The target is a DUF3006 family protein from Bacillales.

Target sequence: MTMEKIRGIIDRFEGELAVVEIEGVTKDFDKSIFPESAEPGDFVEIEGDIVTILEDETEKRRKEIQDLMDELWED

Starting binder: SRLRRILRIIVRIFKLLVGGFDPELYERLERIENRIDSFSESEIRSKLSELQEEFKNNERLRNALANYFGEKAVDMIDEKFKEVQ

Computed backbone of the complex, before any changes:
Amino acid sequence: MTMEKIRGIIDRFEGELAVVEIEGVTKDFDKSIFPESAEPGDFVEIEGDIVTILEDETEKRRKEIQDLMDELWED
Amino acid sequence: SRLRRILRIIVRIFKLLVGGFDPELYERLERIENRIDSFSESEIRSKLSELQEEFKNNERLRNALANYFGEKAVDMIDEKFKEVQ
Repeated sequence: MTMEKIRGIIDRFEGELAVVEIEGVTKDFDKSIFPESAEPGDFVEIEGDIVTILEDETEKRRKEIQDLMDELWED
Repeated sequence: SRLRRILRIIVRIFKLLVGGFDPELYERLERIENRIDSFSESEIRSKLSELQEEFKNNERLRNALANYFGEKAVDMIDEKFKEVQ
């Protein structure tokens, strides 16, 4: 049986739940399946009970936005 | 022009924040970016006002920025819009 892979962005943590936005809709997951290092704003891939932080994608996007923010304030 | 540069940067920031979560807004931003070099100064100011209103009223967009860099970053963008008014 093939487990479905889904990608989303962690919106927030509420108590024992992780709220993840997937294709424009939020869905609640058990916080316990997430790595302790997971933070709001992280890109994740979820397959069953396995959550992988997409660190390269997360850091790349953050750096792109940071560089643009820096450029905006150079005026 | 300074305003054109600012508009271009804000559009790119917003595109990165929106991603696939608001395809209508993303498409609007793409249209602005594609035509930005042809805009007159009055058109640039109109688009900046349009984006300021969107940022003010779009809680998801504001939350996305806050998730990356905290509420201070949201305040910085609000201040930049006020500066160019």

All structures and outcomes here are computed predictions, with no experiment behind them.

The first mutant is R2H+I10Y+Y68Q. In the starting binder, Arg2 forms a salt bridge with the target's Asp75, Ile10 touches its Leu72, and Tyr68 lies against its Arg61, Arg62 and Ile65. The combination is predicted to be tolerated, and the start remains the running best. The binder's His2 and Tyr10 keep the same partners, minus the salt bridge, while Gln68 shifts to target Gly41. None of the replaced side chains seems essential here.

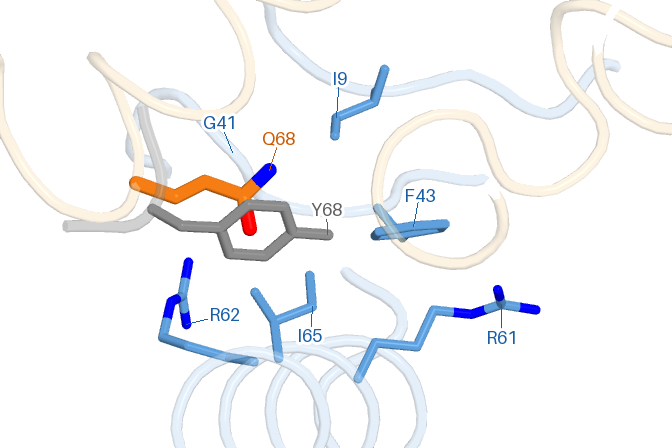
Y68Q, with the old side chain in gray, the new one in orange, and target residues including Gly41, Arg62 and Ile65 in blue. These views use one predicted model apiece and draw its polar contacts as dashes; some don't hold up in repeat predictions, and the text doesn't count them.

Y68F alone removes the hydroxyl from that same ring beside target Arg61, Arg62 and Ile65. The prediction hardly moves, and the mutation is not kept. Phe68 still meets the target's Arg62 and Ile65, and its backbone hydrogen-bonds to that arginine, so the hydroxyl appears dispensable.

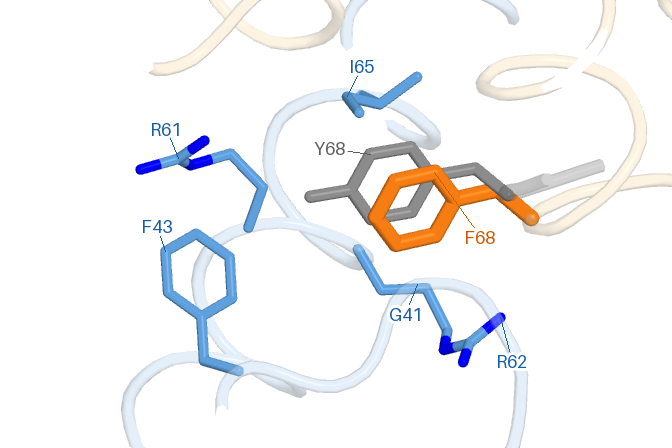
Y68F beside target Arg61, Arg62 and Ile65.

N63R+F69Q changes the binder's fourth helix, where Asn63 has no lasting partner and Phe69 rests on target Arg62, Ile65 and Gln66. The modelled interface improves greatly, making this the running best. Arg63 forms a salt bridge with target Asp11, despite lying against the target's positive Arg12. Gln69 stays on target Ile65 and Gln66 and hydrogen-bonds to the backbone of Arg62. Either new polar link, or both, could explain the gain.

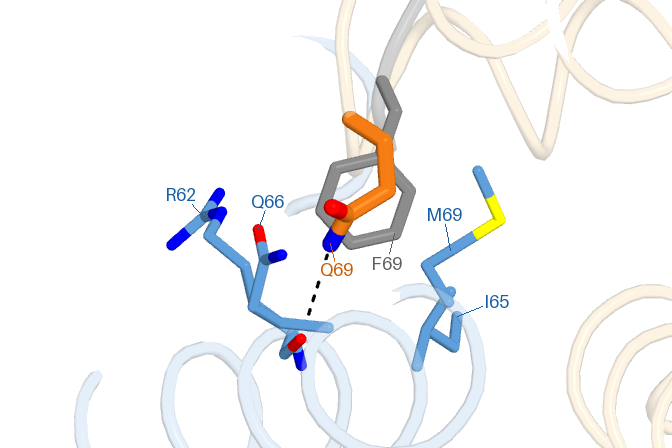
F69Q among target Arg62, Ile65, Gln66 and Met69.

G19E puts a side chain on a binder loop position that has no stable contact with the target. It comes out ahead in the prediction and is carried forward. Glu19 pairs with target Arg61, and this added charge attraction is the likely benefit.

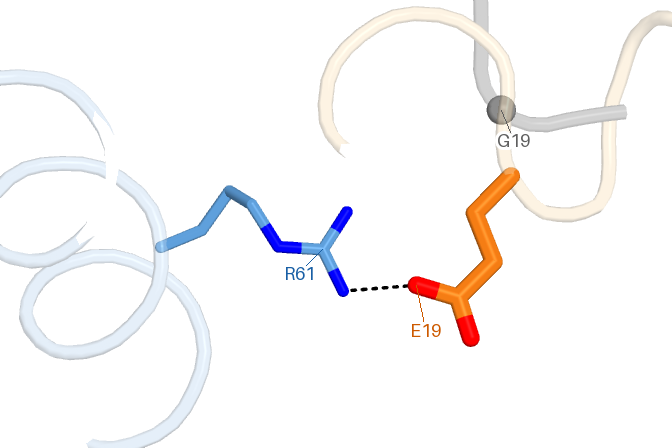
G19E next to target Arg61.

Next comes N67L+M76Y. The binder's Asn67 now hydrogen-bonds to the backbone of target Asp11 and touches Pro40, while its Met76, in the fifth helix, sits on target Met69 and Trp73. The pair is predicted to be severely damaging. Leu67 still touches the proline but cannot make the side-chain hydrogen bond, and Tyr76 trades target Met69 for Leu72. The missing bond is a plausible cause, though the two mutations cannot be separated.

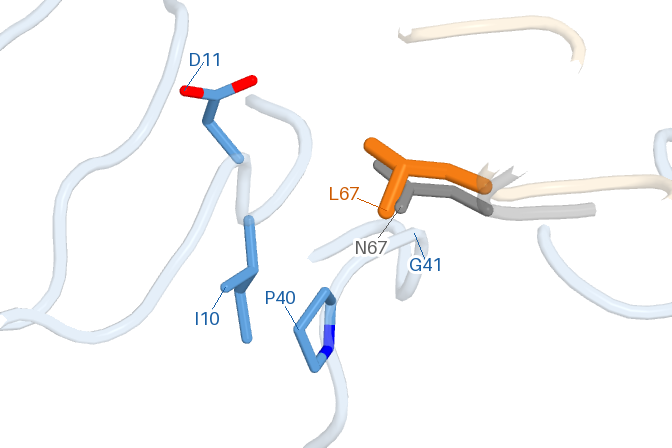
N67L near target Asp11, Pro40 and Gly41.

In R12M+L16I+Y68L, two mutations fall in the binder's first helix, where Arg12 touches target Leu68 and Leu16 meets target Arg61, Glu64 and Ile65. The third replaces Tyr68, now also hydrogen-bonded to the backbone of target Gly41. The mutant is computed to be unfavorable. Met12 and Ile16 preserve their contacts, but the new Leu68 loses that bond and its hold on target Ile65. The binder's Glu19 also loses its salt bridge, so the cost may lie away from the mutated sites.

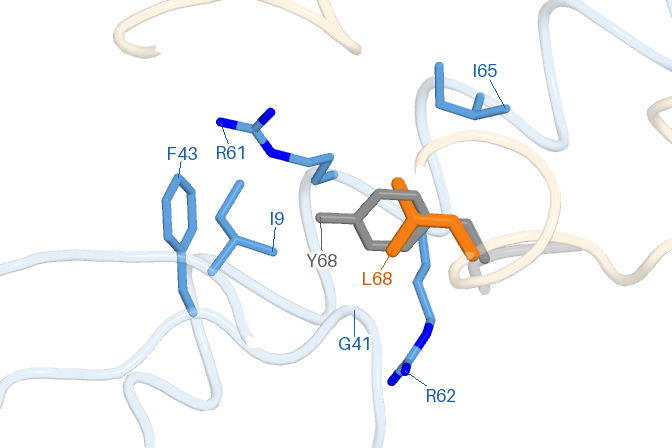
Y68L with target Gly41, Arg61, Arg62 and Ile65.

I9T makes a first-helix residue smaller and more polar where it lies across target Leu68, Glu71 and Leu72. It is predicted to be tolerated, leaving the running best unchanged. Thr9 lets go of the glutamate but still reaches both leucines, perhaps because its methyl group supplies enough nonpolar surface.

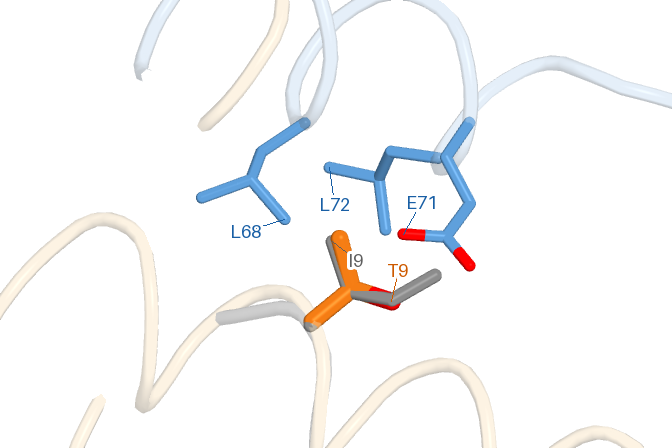
I9T facing target Leu68, Glu71 and Leu72.

F21M+A64R+Y68F alters the binder's loop residue Phe21, which touches target Ile9 and Glu21, along with the unengaged Ala64 and the tyrosine bonded to target Gly41. The modelled interface improves, and all three mutations join the running best. Met21 stays on target Glu21, Arg64 forms a salt bridge with that same glutamate, and Phe68 gives up the hydrogen bond while gaining target Phe43. Since Y68F was neutral earlier, the salt bridge is an appealing but unproven explanation.

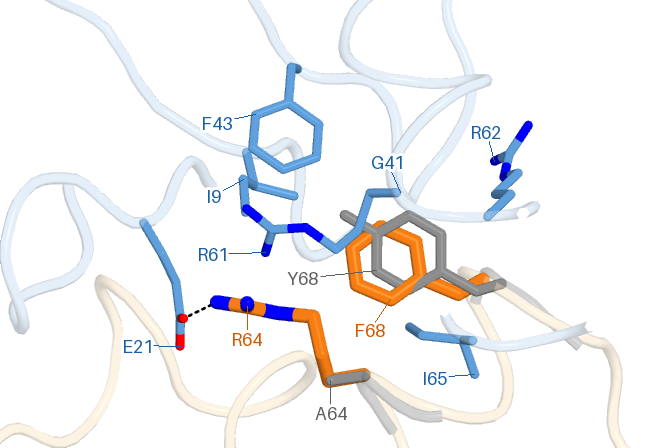
Y68F and A64R with target Glu21, Gly41, Phe43 and Ile65.

N67F replaces the asparagine that bonds to the backbone of target Asp11, touches Pro40 and links through its own backbone to Arg62. This mutant comes out far behind in the prediction. Phe67 adds contacts with target Gly41 and Thr58, yet the Asp11 bond disappears, as does the salt bridge from binder Arg64. Extra bulk apparently cannot substitute for a well-placed amide, and may disturb its neighbors.

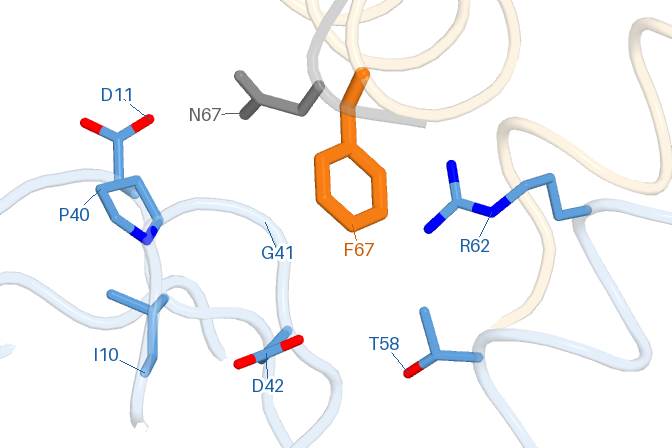
N67F amid target Asp11, Pro40, Gly41 and Thr58.

R60Y+N67L+K80S changes that asparagine together with binder Arg60, which pairs with target Glu21, and Lys80, which touches target Trp73 and bonds to the backbone of Leu72. The modelled interface deteriorates sharply. Tyr60 rests on target Glu21 and Gly24, Leu67 on target Pro40 and Gly41, and Ser80 scarcely reaches across. Each site surrenders a polar link, and any of these losses could contribute.

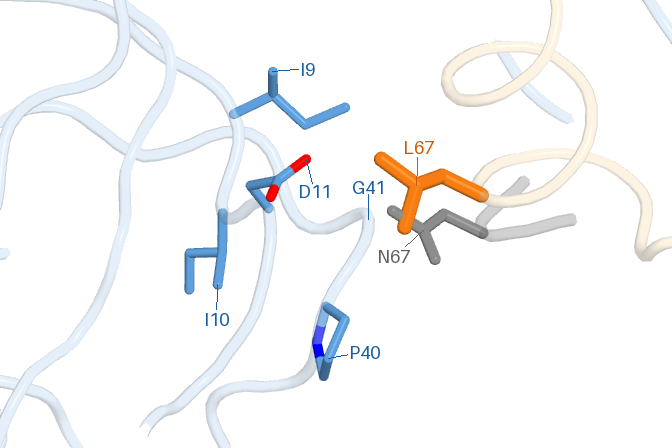
N67L alongside target Ile9, Asp11, Pro40 and Gly41.

R63V+I77M+E79F involves binder Arg63, paired with target Asp11, binder Ile77, which leans on target Met69, and binder Glu79, which has no regular partner. The set is predicted to be damaging. Val63 only grazes the aspartate, Met77 moves to target Leu72, and Phe79 finds target Trp73. The new hydrophobic contacts seem not to repay the lost salt bridge and packing.

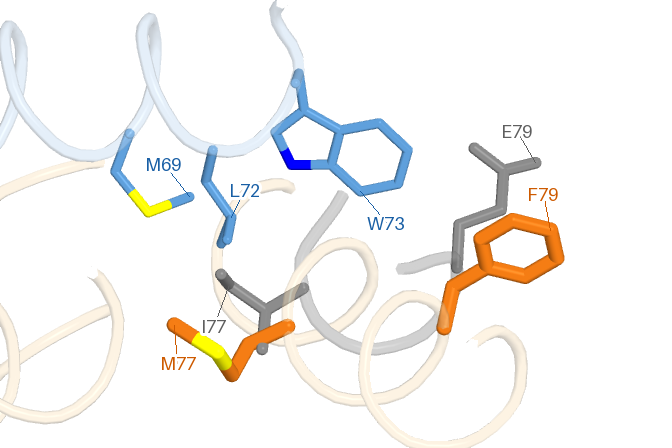
I77M and E79F by target Met69, Leu72 and Trp73.

G20H+R63W replaces the same arginine and the binder's Gly20, whose backbone hydrogen-bonds to that of target Gly24. The result is computed to be highly unfavorable. His20 touches target Arg7 instead, Trp63 lies on target Asp11 with no charge to offer, and binder Asn67 loses its bond to that aspartate's backbone. The loop may need glycine's flexibility, the tryptophan may crowd the site, or both.

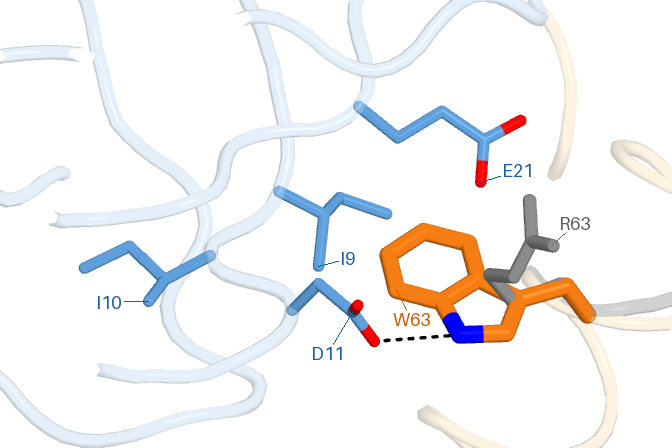
R63W near target Ile9, Asp11 and Glu21, with the old binder overlaid on the new pose.

F68L removes the binder ring that contacts target Gly41, Phe43, Arg61, Arg62 and Ile65. The prediction stays about level, so phenylalanine is retained. Of those target residues, leucine keeps only Gly41 and Arg62, adding a backbone hydrogen bond to the latter. An aromatic ring thus appears optional, which suggests that leucine here was not the sole problem in R12M+L16I+Y68L.

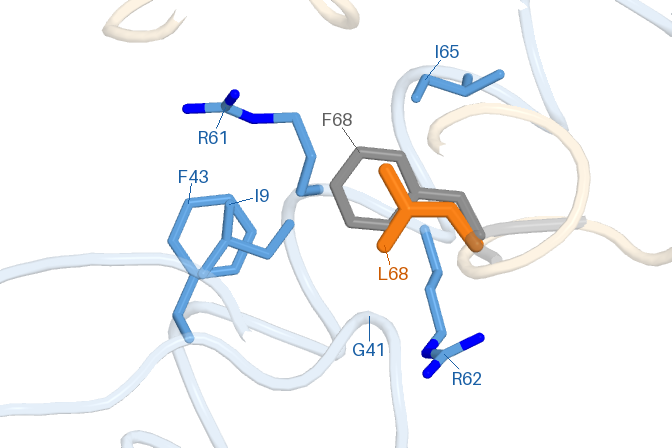
F68L among target Gly41, Phe43, Arg62 and Ile65.

R64A+F68Y+Q69L restores that ring's hydroxyl while replacing binder Arg64, paired with target Glu21, and binder Gln69, bonded to the backbone of target Arg62. It falls far behind in the prediction. Ala64 makes no lasting contact, Tyr68 leaves target Gly41, and Leu69 sits on target Arg62, Ile65 and Gln66 without the hydrogen bond. Tyrosine and phenylalanine were interchangeable earlier, so the polar links lost at binder positions 64 and 69 are the likelier causes.

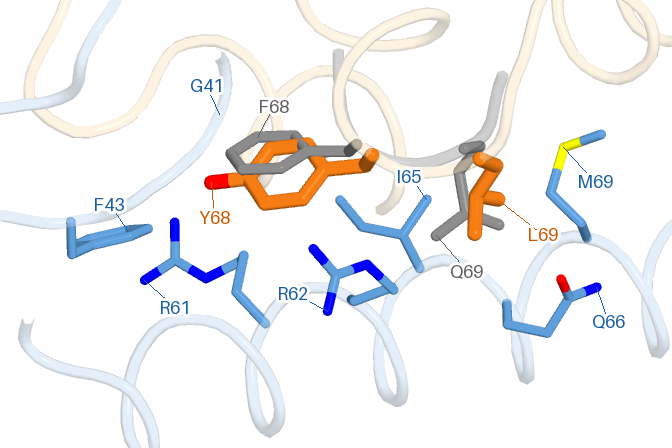
F68Y and Q69L with target Phe43, Arg62, Ile65 and Gln66.

A73L enlarges a fifth-helix alanine that just brushes target Met69. The modelled interface deteriorates. Leu73 does settle against the methionine, but binder Gln69 slips off target Ile65 and binder Asn67 loses its backbone bond to target Arg62. The larger side chain may nudge the fourth helix out of place.

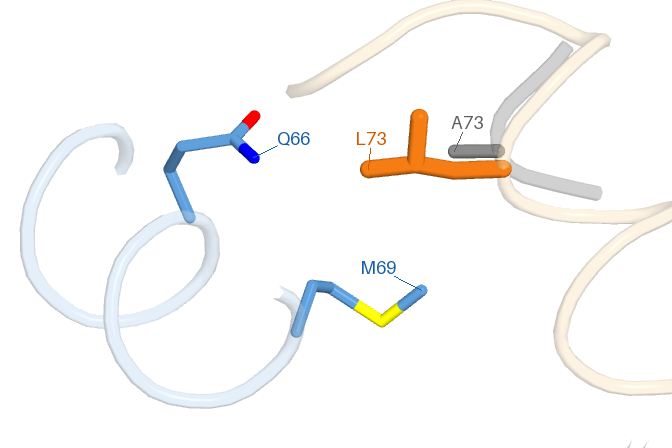
A73L beside target Gln66 and Met69.

E19D+N67M shortens the binder glutamate paired with target Arg61 and replaces the asparagine linked to target Asp11, Pro40 and Arg62. The pair is predicted to be strongly damaging. Asp19 maintains the salt bridge, whereas Met67 touches target Asp11 and Gly41 without the former hydrogen bonds. Position 67 is the likelier culprit, since every mutant lacking this asparagine fares much worse.

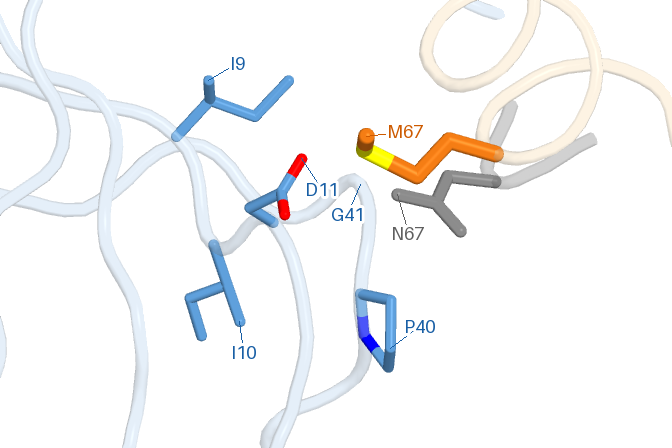
N67M next to target Asp11, Pro40 and Gly41.

The best design overall carries G19E+F21M+N63R+A64R+Y68F+F69Q. It comes out far ahead of the start in the prediction, and its interface is modelled with confidence.

Final binder: SRLRRILRIIVRIFKLLVEGMDPELYERLERIENRIDSFSESEIRSKLSELQEEFKNNERLRRRLANFQGEKAVDMIDEKFKEVQ

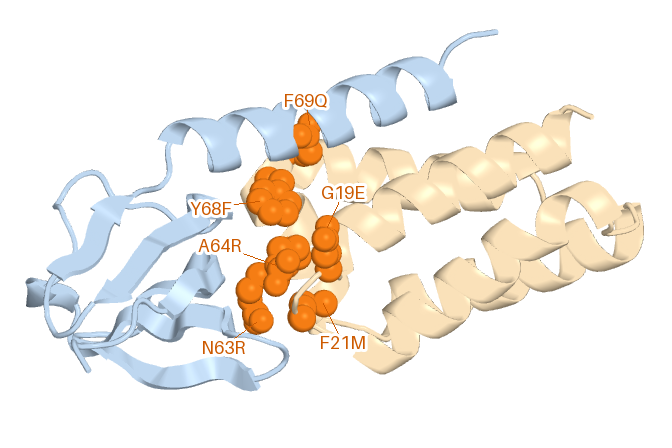
The final complex, with the target in pale blue, the binder in pale orange, and side chains that differ from the start as orange spheres.

Against this target, the predictions favor a hydrophobic face supported by well-placed polar links. The binder's Ile6, Ile9, Ile10, Ile13, Leu16, Met76 and Ile77 cover the target's helical Ile65, Leu68, Met69, Leu72 and Trp73. There is some latitude in the packing: binder position 9 accepts threonine, and position 68 accepts tyrosine, phenylalanine or leucine.

The clearest polar preference is for asparagine at binder position 67, bonded to the backbone of target Asp11. An acidic residue at position 19, facing target Arg61, also helps. On evidence from combined mutations, the predictions further favor Arg63 opposite target Asp11, Arg60 and Arg64 around target Glu21, and Gln69 reaching the backbone of target Arg62, with the binder's Gly20 and Lys80 left in place. They disfavor swapping these polar links for hydrophobic side chains, or adding bulk at binder position 73, even when the new residue touches more of the target.